# Antibody Fv variants against a phage associated protein

The target was a phage associated protein, with the sequence: METTYIVQAFDRQTVKGQSRLIPAAAMQFNRESDALRRVDRMAEQHAGVVAVAQEFDGDSGEMGKTTLLAQHGDVPEELLENF

The starting Fv (each chain numbered sequentially; H: and L: mark its heavy and light residues, and target residues have no prefix): VH: QVQLVQSGAEVKKPGASVKVSCKAFGYTFTDHRIHWVRQAPGQGLEWVGWIKPDDGSTKYAQKFQGRVTMTRDTSISTAYMELSRLRSDDTAVYYCARFKDIFFPRARAVWGQGTMVTVSS VL: DIQMTQSPSSVSASVGDRVTIACRASQDILSYLNWYQQRPGKAPQLLIYAADKLQSGVPSRFSGSGSGTDFTLTINSLQPEDFATYYCQQTLSSSWTFGGGTKLEIK

Computed backbone of the complex, before any changes:
Amino acid sequence: METTYIVQAFDRQTVKGQSRLIPAAAMQFNRESDALRRVDRMAEQHAGVVAVAQEFDGDSGEMGKTTLLAQHGDVPEELLENF
Amino acid sequence: QVQLVQSGAEVKKPGASVKVSCKAFGYTFTDHRIHWVRQAPGQGLEWVGWIKPDDGSTKYAQKFQGRVTMTRDTSISTAYMELSRLRSDDTAVYYCARFKDIFFPRARAVWGQGTMVTVSS
Amino acid sequence: DIQMTQSPSSVSASVGDRVTIACRASQDILSYLNWYQQRPGKAPQLLIYAADKLQSGVPSRFSGSGSGTDFTLTINSLQPEDFATYYCQQTLSSSWTFGGGTKLEIK
Repeated sequence: METTYIVQAFDRQTVKGQSRLIPAAAMQFNRESDALRRVDRMAEQHAGVVAVAQEFDGDSGEMGKTTLLAQHGDVPEELLENF
Repeated sequence: QVQLVQSGAEVKKPGASVKVSCKAFGYTFTDHRIHWVRQAPGQGLEWVGWIKPDDGSTKYAQKFQGRVTMTRDTSISTAYMELSRLRSDDTAVYYCARFKDIFFPRARAVWGQGTMVTVSS
Repeated sequence: DIQMTQSPSSVSASVGDRVTIACRASQDILSYLNWYQQRPGKAPQLLIYAADKLQSGVPSRFSGSGSGTDFTLTINSLQPEDFATYYCQQTLSSSWTFGGGTKLEIK
């Protein structure tokens, strides 16, 4: 099992007079510490940020455990229920 | 090879209960939520709920709250869905499904073969 | 709950045609939308995930587009094996919801 670390940002946009949360920058990292450091910087620049650890089998590509590492700001509430 | 294998067809009378099993192969059972989805004949797909096999936690669609119980046995990598106080409109094919799609570009969808549950008086 | 409205409910088309199927969410689901193909008597099969990403092994004539609330599945150059029912599904919430389905009939 290998682990990758994903940081996903979200921004607010006004579309047809409605405030929407839109996916923005997403990044992958080999090390948890790099992902968490990026969360801190991106939280200053975006409406919301979430980071996860995703295990996977390097040989088969099969997805393993997903772990929520961090969240800041405006993250879709329904999305967080998936962890 | 990742696979979900379900128990066989069931015929039940109104008021009875049914328990459908879903055995997982080819992956770590406790790493993935198991969803249950049903489909009445000629109808669309309807979500019933999910179970997290690692801690046994569940969430049920409001329509089934109070009538459905989802459990698992991690020693045999098997999830269960039990539906009580059956009615004729519970007649459907019941699927278990494993799916992971959040943020990751290699989403994997695995569905069981389905279990036909027929409720008739 | 997030309601998914799918249209049309059925469509007839000929082999070689281009077909589009629409799906609308009752609230913003960003890009957390899947498309499934279901043949009679079979479990649903994933075609498109994350609104526009093609599942491994799915022919390139299938494509998805959209974000927010409005989504489209497109089948270019329809083949006989594409006769099936198609469903959209939102996955933003762990409480999945599906569109009502679109039955594709080949003339």

Every structure and change in binding described here was computed, not measured.

## 1. H:Y27V

The edit under evaluation was H:Y27V, and the result was a looser predicted binder than its parent, the starting Fv. The CDR-H1 tyrosine had only grazed E62, and the valine design could not be placed reliably on the target. So faint a contact did not explain the loss; the ring may have supported the loop's shape.

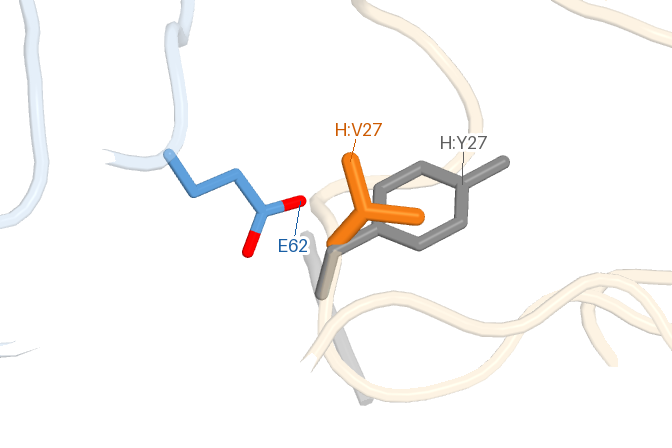
H:Y27V near E62, with the old side chain gray, the new one orange and target residues blue. Throughout, dashed lines are the polar contacts of just the one model drawn; the text follows the consensus of the predictions, so the two can differ.

## 2. H:R98T, H:F103V, L:Q27S

Combining H:R98T, H:F103V and L:Q27S led to a large loss of predicted affinity. In the parent, H:R98 formed a salt bridge with E62, L:Q27 hydrogen-bonded to E78, and H:F103 lay against Q8, V50, V52, L79 and F83. No dependable binding mode emerged. Shortening all three side chains probably cost both polar and hydrophobic contacts, but their shares could not be separated.

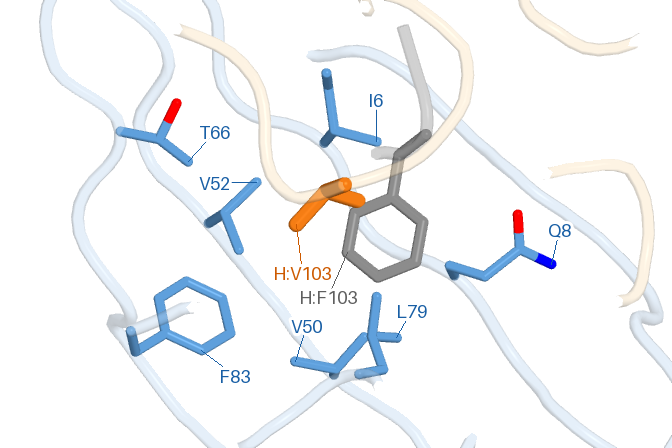
H:F103V among target residues Q8, V50, V52, L79 and F83.

## 3. H:T28K, H:R108K

In this design, H:T28K and H:R108K left predicted binding about unchanged, and the parent was kept. Neither residue at H:28 held a steady contact with the target. H:K108 retained the arginine's salt bridge with E62, suggesting that either positive side chain could serve there.

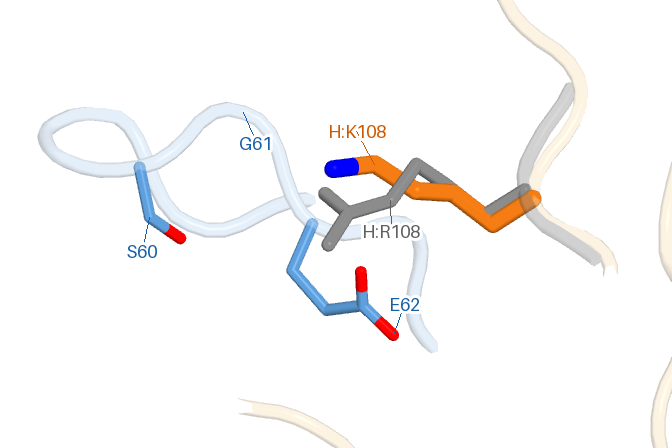
H:R108K beside target residues S60, G61 and E62.

## 4. L:S93K

Computationally, the design carrying L:S93K bound comparably to the parent, which stayed in place. Lysine rested against E78 as the CDR-L3 serine had, without forming a salt bridge. Elsewhere, H:K100 met M63 and H:F104 met F56, while L:Q27 lost its hydrogen bond to E78. These shifts may have cancelled out.

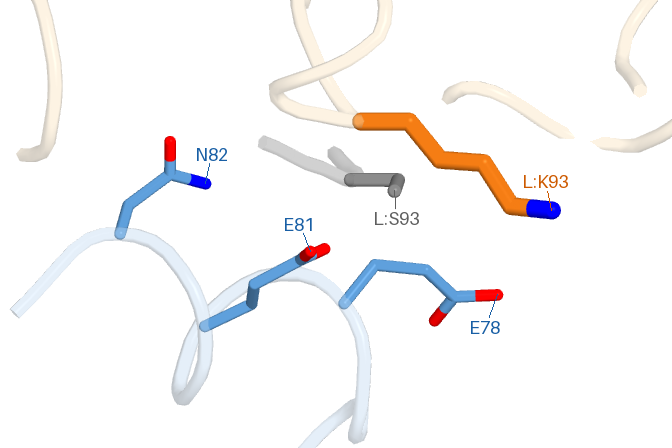
L:S93K beside target residues E78, E81 and N82.

## 5. L:S93T

The L:S93T design was predicted to lose affinity for the target. Serine had sat against E78, but the threonine complex was too uncertain to read. Since the longer lysine had been tolerated, branching next to the backbone was a likelier cause than size alone.

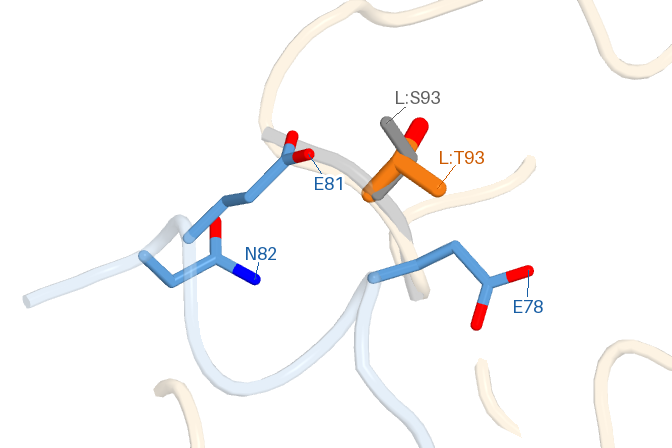
L:S93T with target residues E78, E81 and N82.

## 6. L:S94M

Next came L:S94M, which gave a looser predicted binder than the parent. The serine had skimmed E78, E81 and N82, and the methionine design had no trustworthy placement. A long, nonpolar side chain may have been a poor match for this polar face of a target helix.

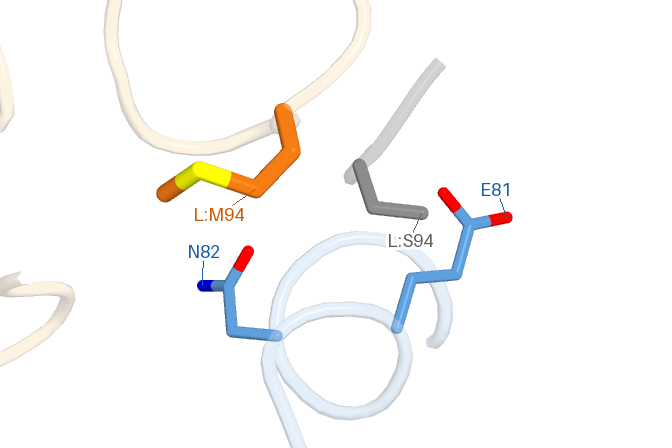
L:S94M near target residues E81 and N82.

## 7. H:D31N

H:D31N brought a loss of predicted affinity. The CDR-H1 aspartate had contacted G64 and K65 while sitting close to the like charge of E55. Removing that repulsion might have been expected to help, and no reliable complex was available to explain the result. Possibly the negative charge was useful near K65.

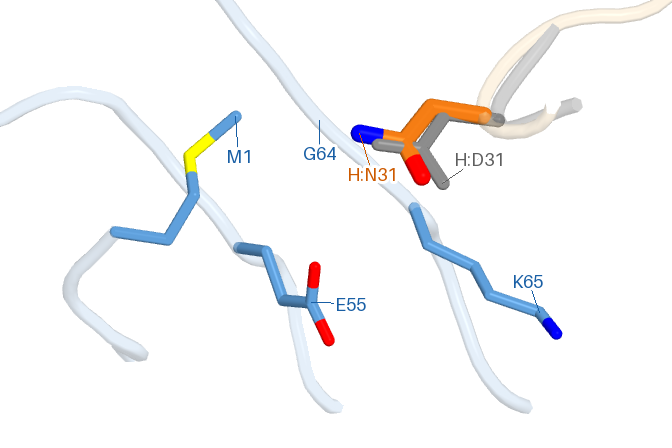
H:D31N among target residues E55, G64 and K65.

## 8. H:H32Y

In this design, H:H32Y reduced predicted binding. The histidine had leaned on M63 and hydrogen-bonded to its backbone. The tyrosine design's position was uncertain, but a longer side chain without ring nitrogens could plausibly have spoiled that bond's geometry.

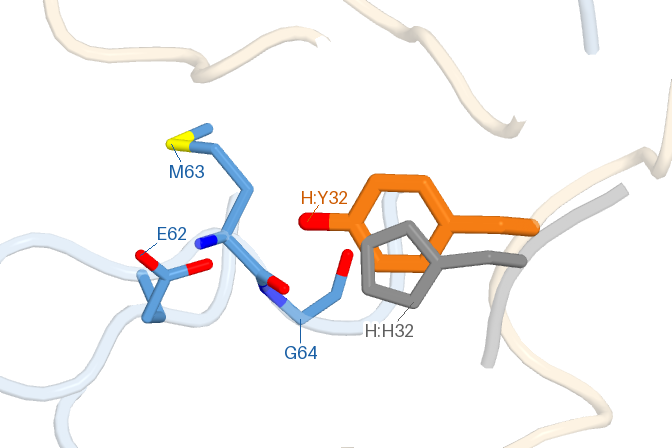
H:H32Y beside target residues E62, M63 and G64.

## 9. H:F103L, H:R108L

Computationally, the design carrying H:F103L and H:R108L bound far less favorably than the parent. It settled into no convincing orientation. Leucine at H:108 could not reproduce the salt bridge with E62, and at H:103 it offered less surface to the patch around V50, V52 and F83. Either edit, or both, could have been responsible.

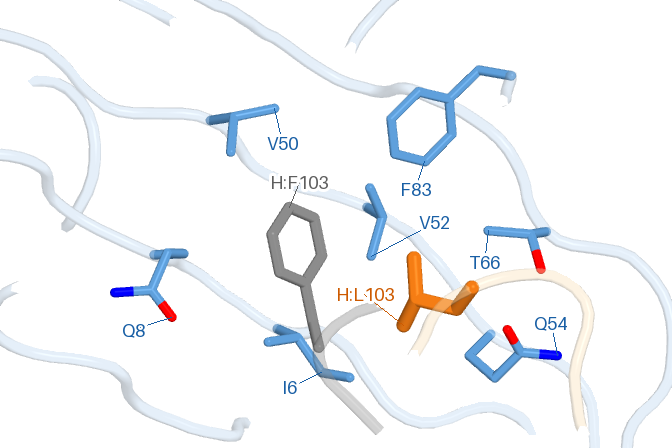
H:F103L, laid onto the parent's pose, among target residues Q8, V50, V52 and F83.

## 10. L:L92H

The L:L92H design was expected to lose affinity relative to the parent. Leucine had nestled against E78 and L79, while its backbone hydrogen-bonded to the L79 backbone and to N82. Histidine's contacts could not be established, but its polar ring may have been a poorer partner for L79.

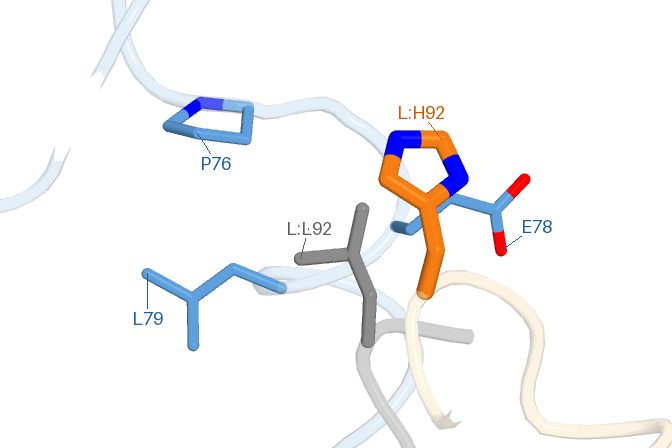
L:L92H beside target residues P76, E78 and L79.

## 11. L:S31N

The edit under evaluation was L:S31N, and the result was a far tighter predicted binder, which became the parent. The CDR-L1 serine had made no consistent contact. Asparagine just reached P23, and L:L92 gained packing against P76. These small additions did not fully explain so large a gain; the edit may have helped seat the light-chain loops.

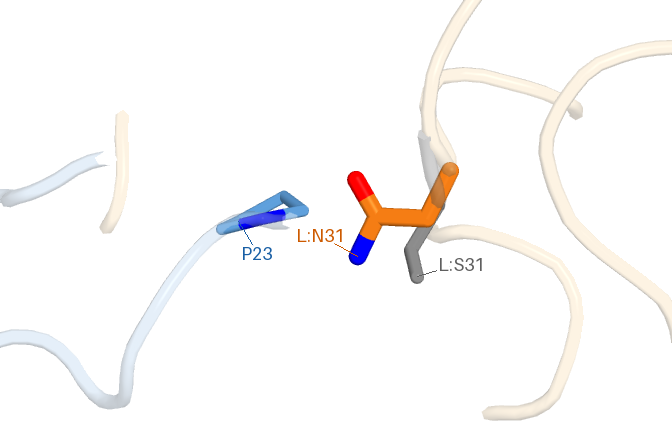
L:S31N near target residue P23.

## 12. H:F104W, L:W96R

Pairing H:F104W with L:W96R led to a gain in predicted affinity, and both edits were carried forward. H:F104 had covered T4, I6, Q54 and M63, whereas the tryptophan only brushed I6 and Q28 in this structure. L:R96 hydrogen-bonded to N82, where L:W96 had had no stable contact, and L:N31 now packed against P23. The flexible arginine's new bond was a plausible contributor, but neither edit was tested alone.

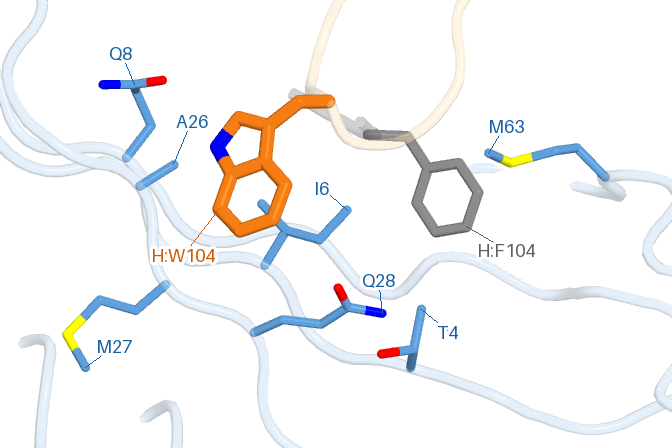
H:F104W among target residues T4, I6, Q28 and M63.

## 13. H:R33L, L:D28T, L:L30F

In this design, H:R33L, L:D28T and L:L30F sharply reduced predicted binding. H:R33 had formed a salt bridge with E81, bonded to the E81 and F83 backbones and touched N82, while L:D28 had paired with R20. Neither replacement engaged the target steadily. At L:30, phenylalanine traded leucine's contacts with F10, L21, P23 and P76 for R20 and I22.

L:L92 also lost P76. New packing elsewhere, on V52, F56 and P23, evidently did not compensate. Losing two salt bridges probably mattered, although no edit was isolated.

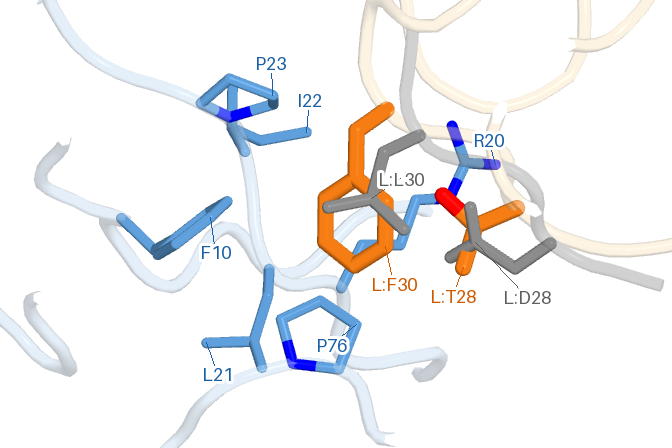
L:L30F and L:D28T near target residues F10, R20, L21, I22, P23 and P76.

## 14. L:T91G, L:L92F, L:S94N

Computationally, the design carrying L:T91G, L:L92F and L:S94N bound more favorably than the parent and replaced it. L:G91 gave up threonine's backbone hydrogen bond to N82. L:F92 kept leucine's packing against P76, E78 and L79 and its backbone bond to N82. L:S94 had hydrogen-bonded to E81; asparagine bonded to that residue's backbone and stayed against N82.

Elsewhere, H:R98 gained contact with M63 and L:Y32 with P23, while H:F103 lost L79. Glycine may have let CDR-L3 adjust around the larger nonpolar ring, but the gain could be assigned only to the three edits together.

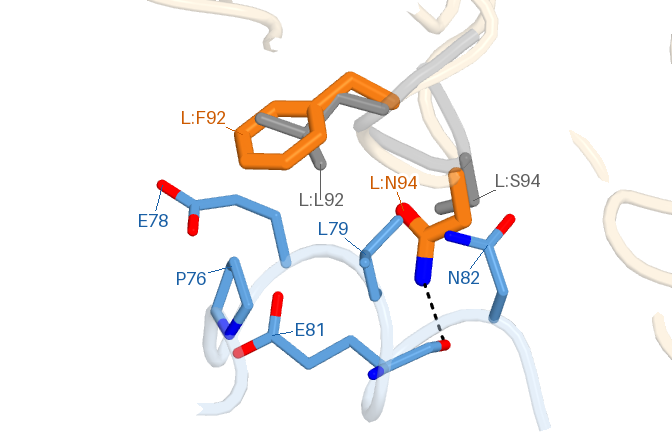
L:L92F and L:S94N along target residues P76, E78, L79, E81 and N82.

## 15. H:R106N, L:S93R, L:N94K

The design with H:R106N, L:S93R and L:N94K was predicted to lose much of the parent's affinity. H:R106 had lightly touched D59, S60 and G61, L:S93 had lain against E78, and L:N94 had held the E81 backbone. No credible complex was obtained. Two long cations may have crowded the helix despite its acidic residues, or removing the positive charge near D59 may have hurt.

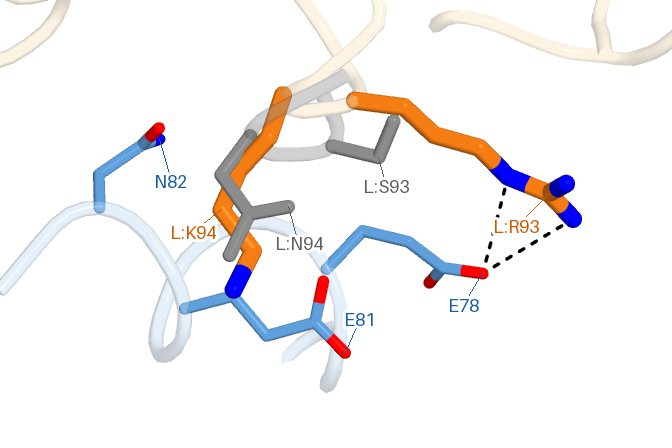
L:N94K and L:S93R beside target residues E78, E81 and N82.

## 16. H:P105L

Next came H:P105L, which gave a looser predicted binder than the parent. Proline had scarcely reached Q28, whereas leucine packed against I6, A26 and Q28. H:K100 and H:I102 picked up M63, and H:K100 bonded to T66. However, H:H32 and H:R98 lost their packing on M63, and H:I102 lost N82. Proline's rigidity may have been worth more to CDR-H3 than leucine's extra contacts.

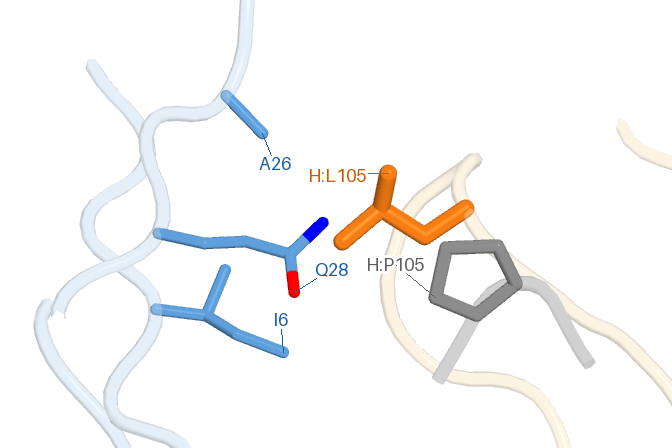
H:P105L near target residues I6, A26 and Q28.

## 17. H:H32W, H:D101E, H:F103L

Together, H:H32W, H:D101E and H:F103L brought a large loss of predicted affinity. Tryptophan kept histidine's packing and hydrogen bond with M63 but lost both with G64. H:E101 still touched M63 but lacked aspartate's hydrogen bond to T66. H:L103 retained V52 and F83 and exchanged V50 for Q8.

Nearby, H:W104 lost a bond to the G61 backbone and gained packing on I6. The loss of several hydrogen bonds offered a likely explanation, though the edits could not be judged separately.

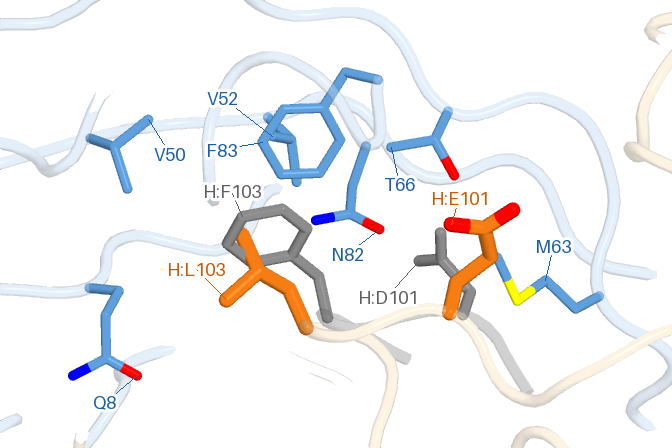
H:F103L and H:D101E among target residues Q8, V50, V52, M63, T66 and F83.

## The best design and what the target wanted

Design 14 was the best overall, with far stronger predicted binding than the start. It carried H:F104W, L:S31N, L:T91G, L:L92F, L:S94N and L:W96R.

Its sequence was: VH: QVQLVQSGAEVKKPGASVKVSCKAFGYTFTDHRIHWVRQAPGQGLEWVGWIKPDDGSTKYAQKFQGRVTMTRDTSISTAYMELSRLRSDDTAVYYCARFKDIFWPRARAVWGQGTMVTVSS VL: DIQMTQSPSSVSASVGDRVTIACRASQDILNYLNWYQQRPGKAPQLLIYAADKLQSGVPSRFSGSGSGTDFTLTINSLQPEDFATYYCQQGFSNSRTFGGGTKLEIK

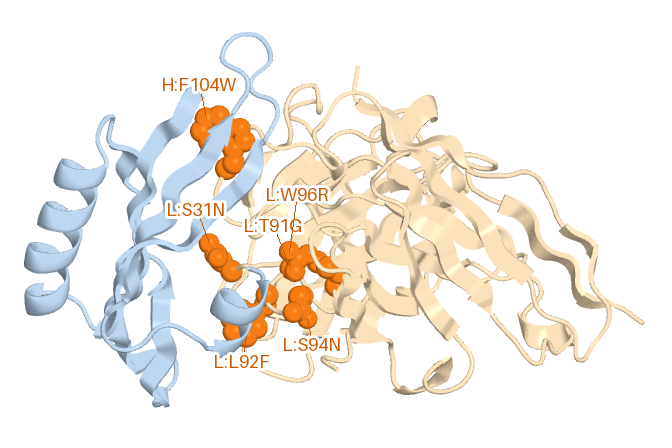
The whole final complex, with the target pale blue, the binder pale orange and side chains that differ from the start as orange spheres.

In the heavy chain, the predictions favored aromatic rings at H:103, against V50, V52 and F83, and at H:104, where tryptophan ultimately covered T4, Q54, F56 and M63. They favored positive charges at H:98 and H:108 facing E62, with lysine tolerated at H:108. H:H32 and H:D101 supplied hydrogen bonds along M63 to T66, and H:R33 held the backbone of the target's C terminus.

In the light chain, they favored asparagine at L:31 beside P23, the only single edit that improved predicted binding. The preferred design also placed an acid at L:28 opposite R20, hydrophobic side chains at L:30 and L:92 around P76, and the hydrogen-bond donors L:N94 and L:R96 at E81 and N82.

The predictions disfavored valine at H:27, asparagine at H:31, tyrosine at H:32, leucine at H:105, histidine at L:92, threonine at L:93 and methionine at L:94. Every design that shrank H:F103 or replaced a salt-bridging residue with a neutral one had far weaker predicted binding, although each carried several edits.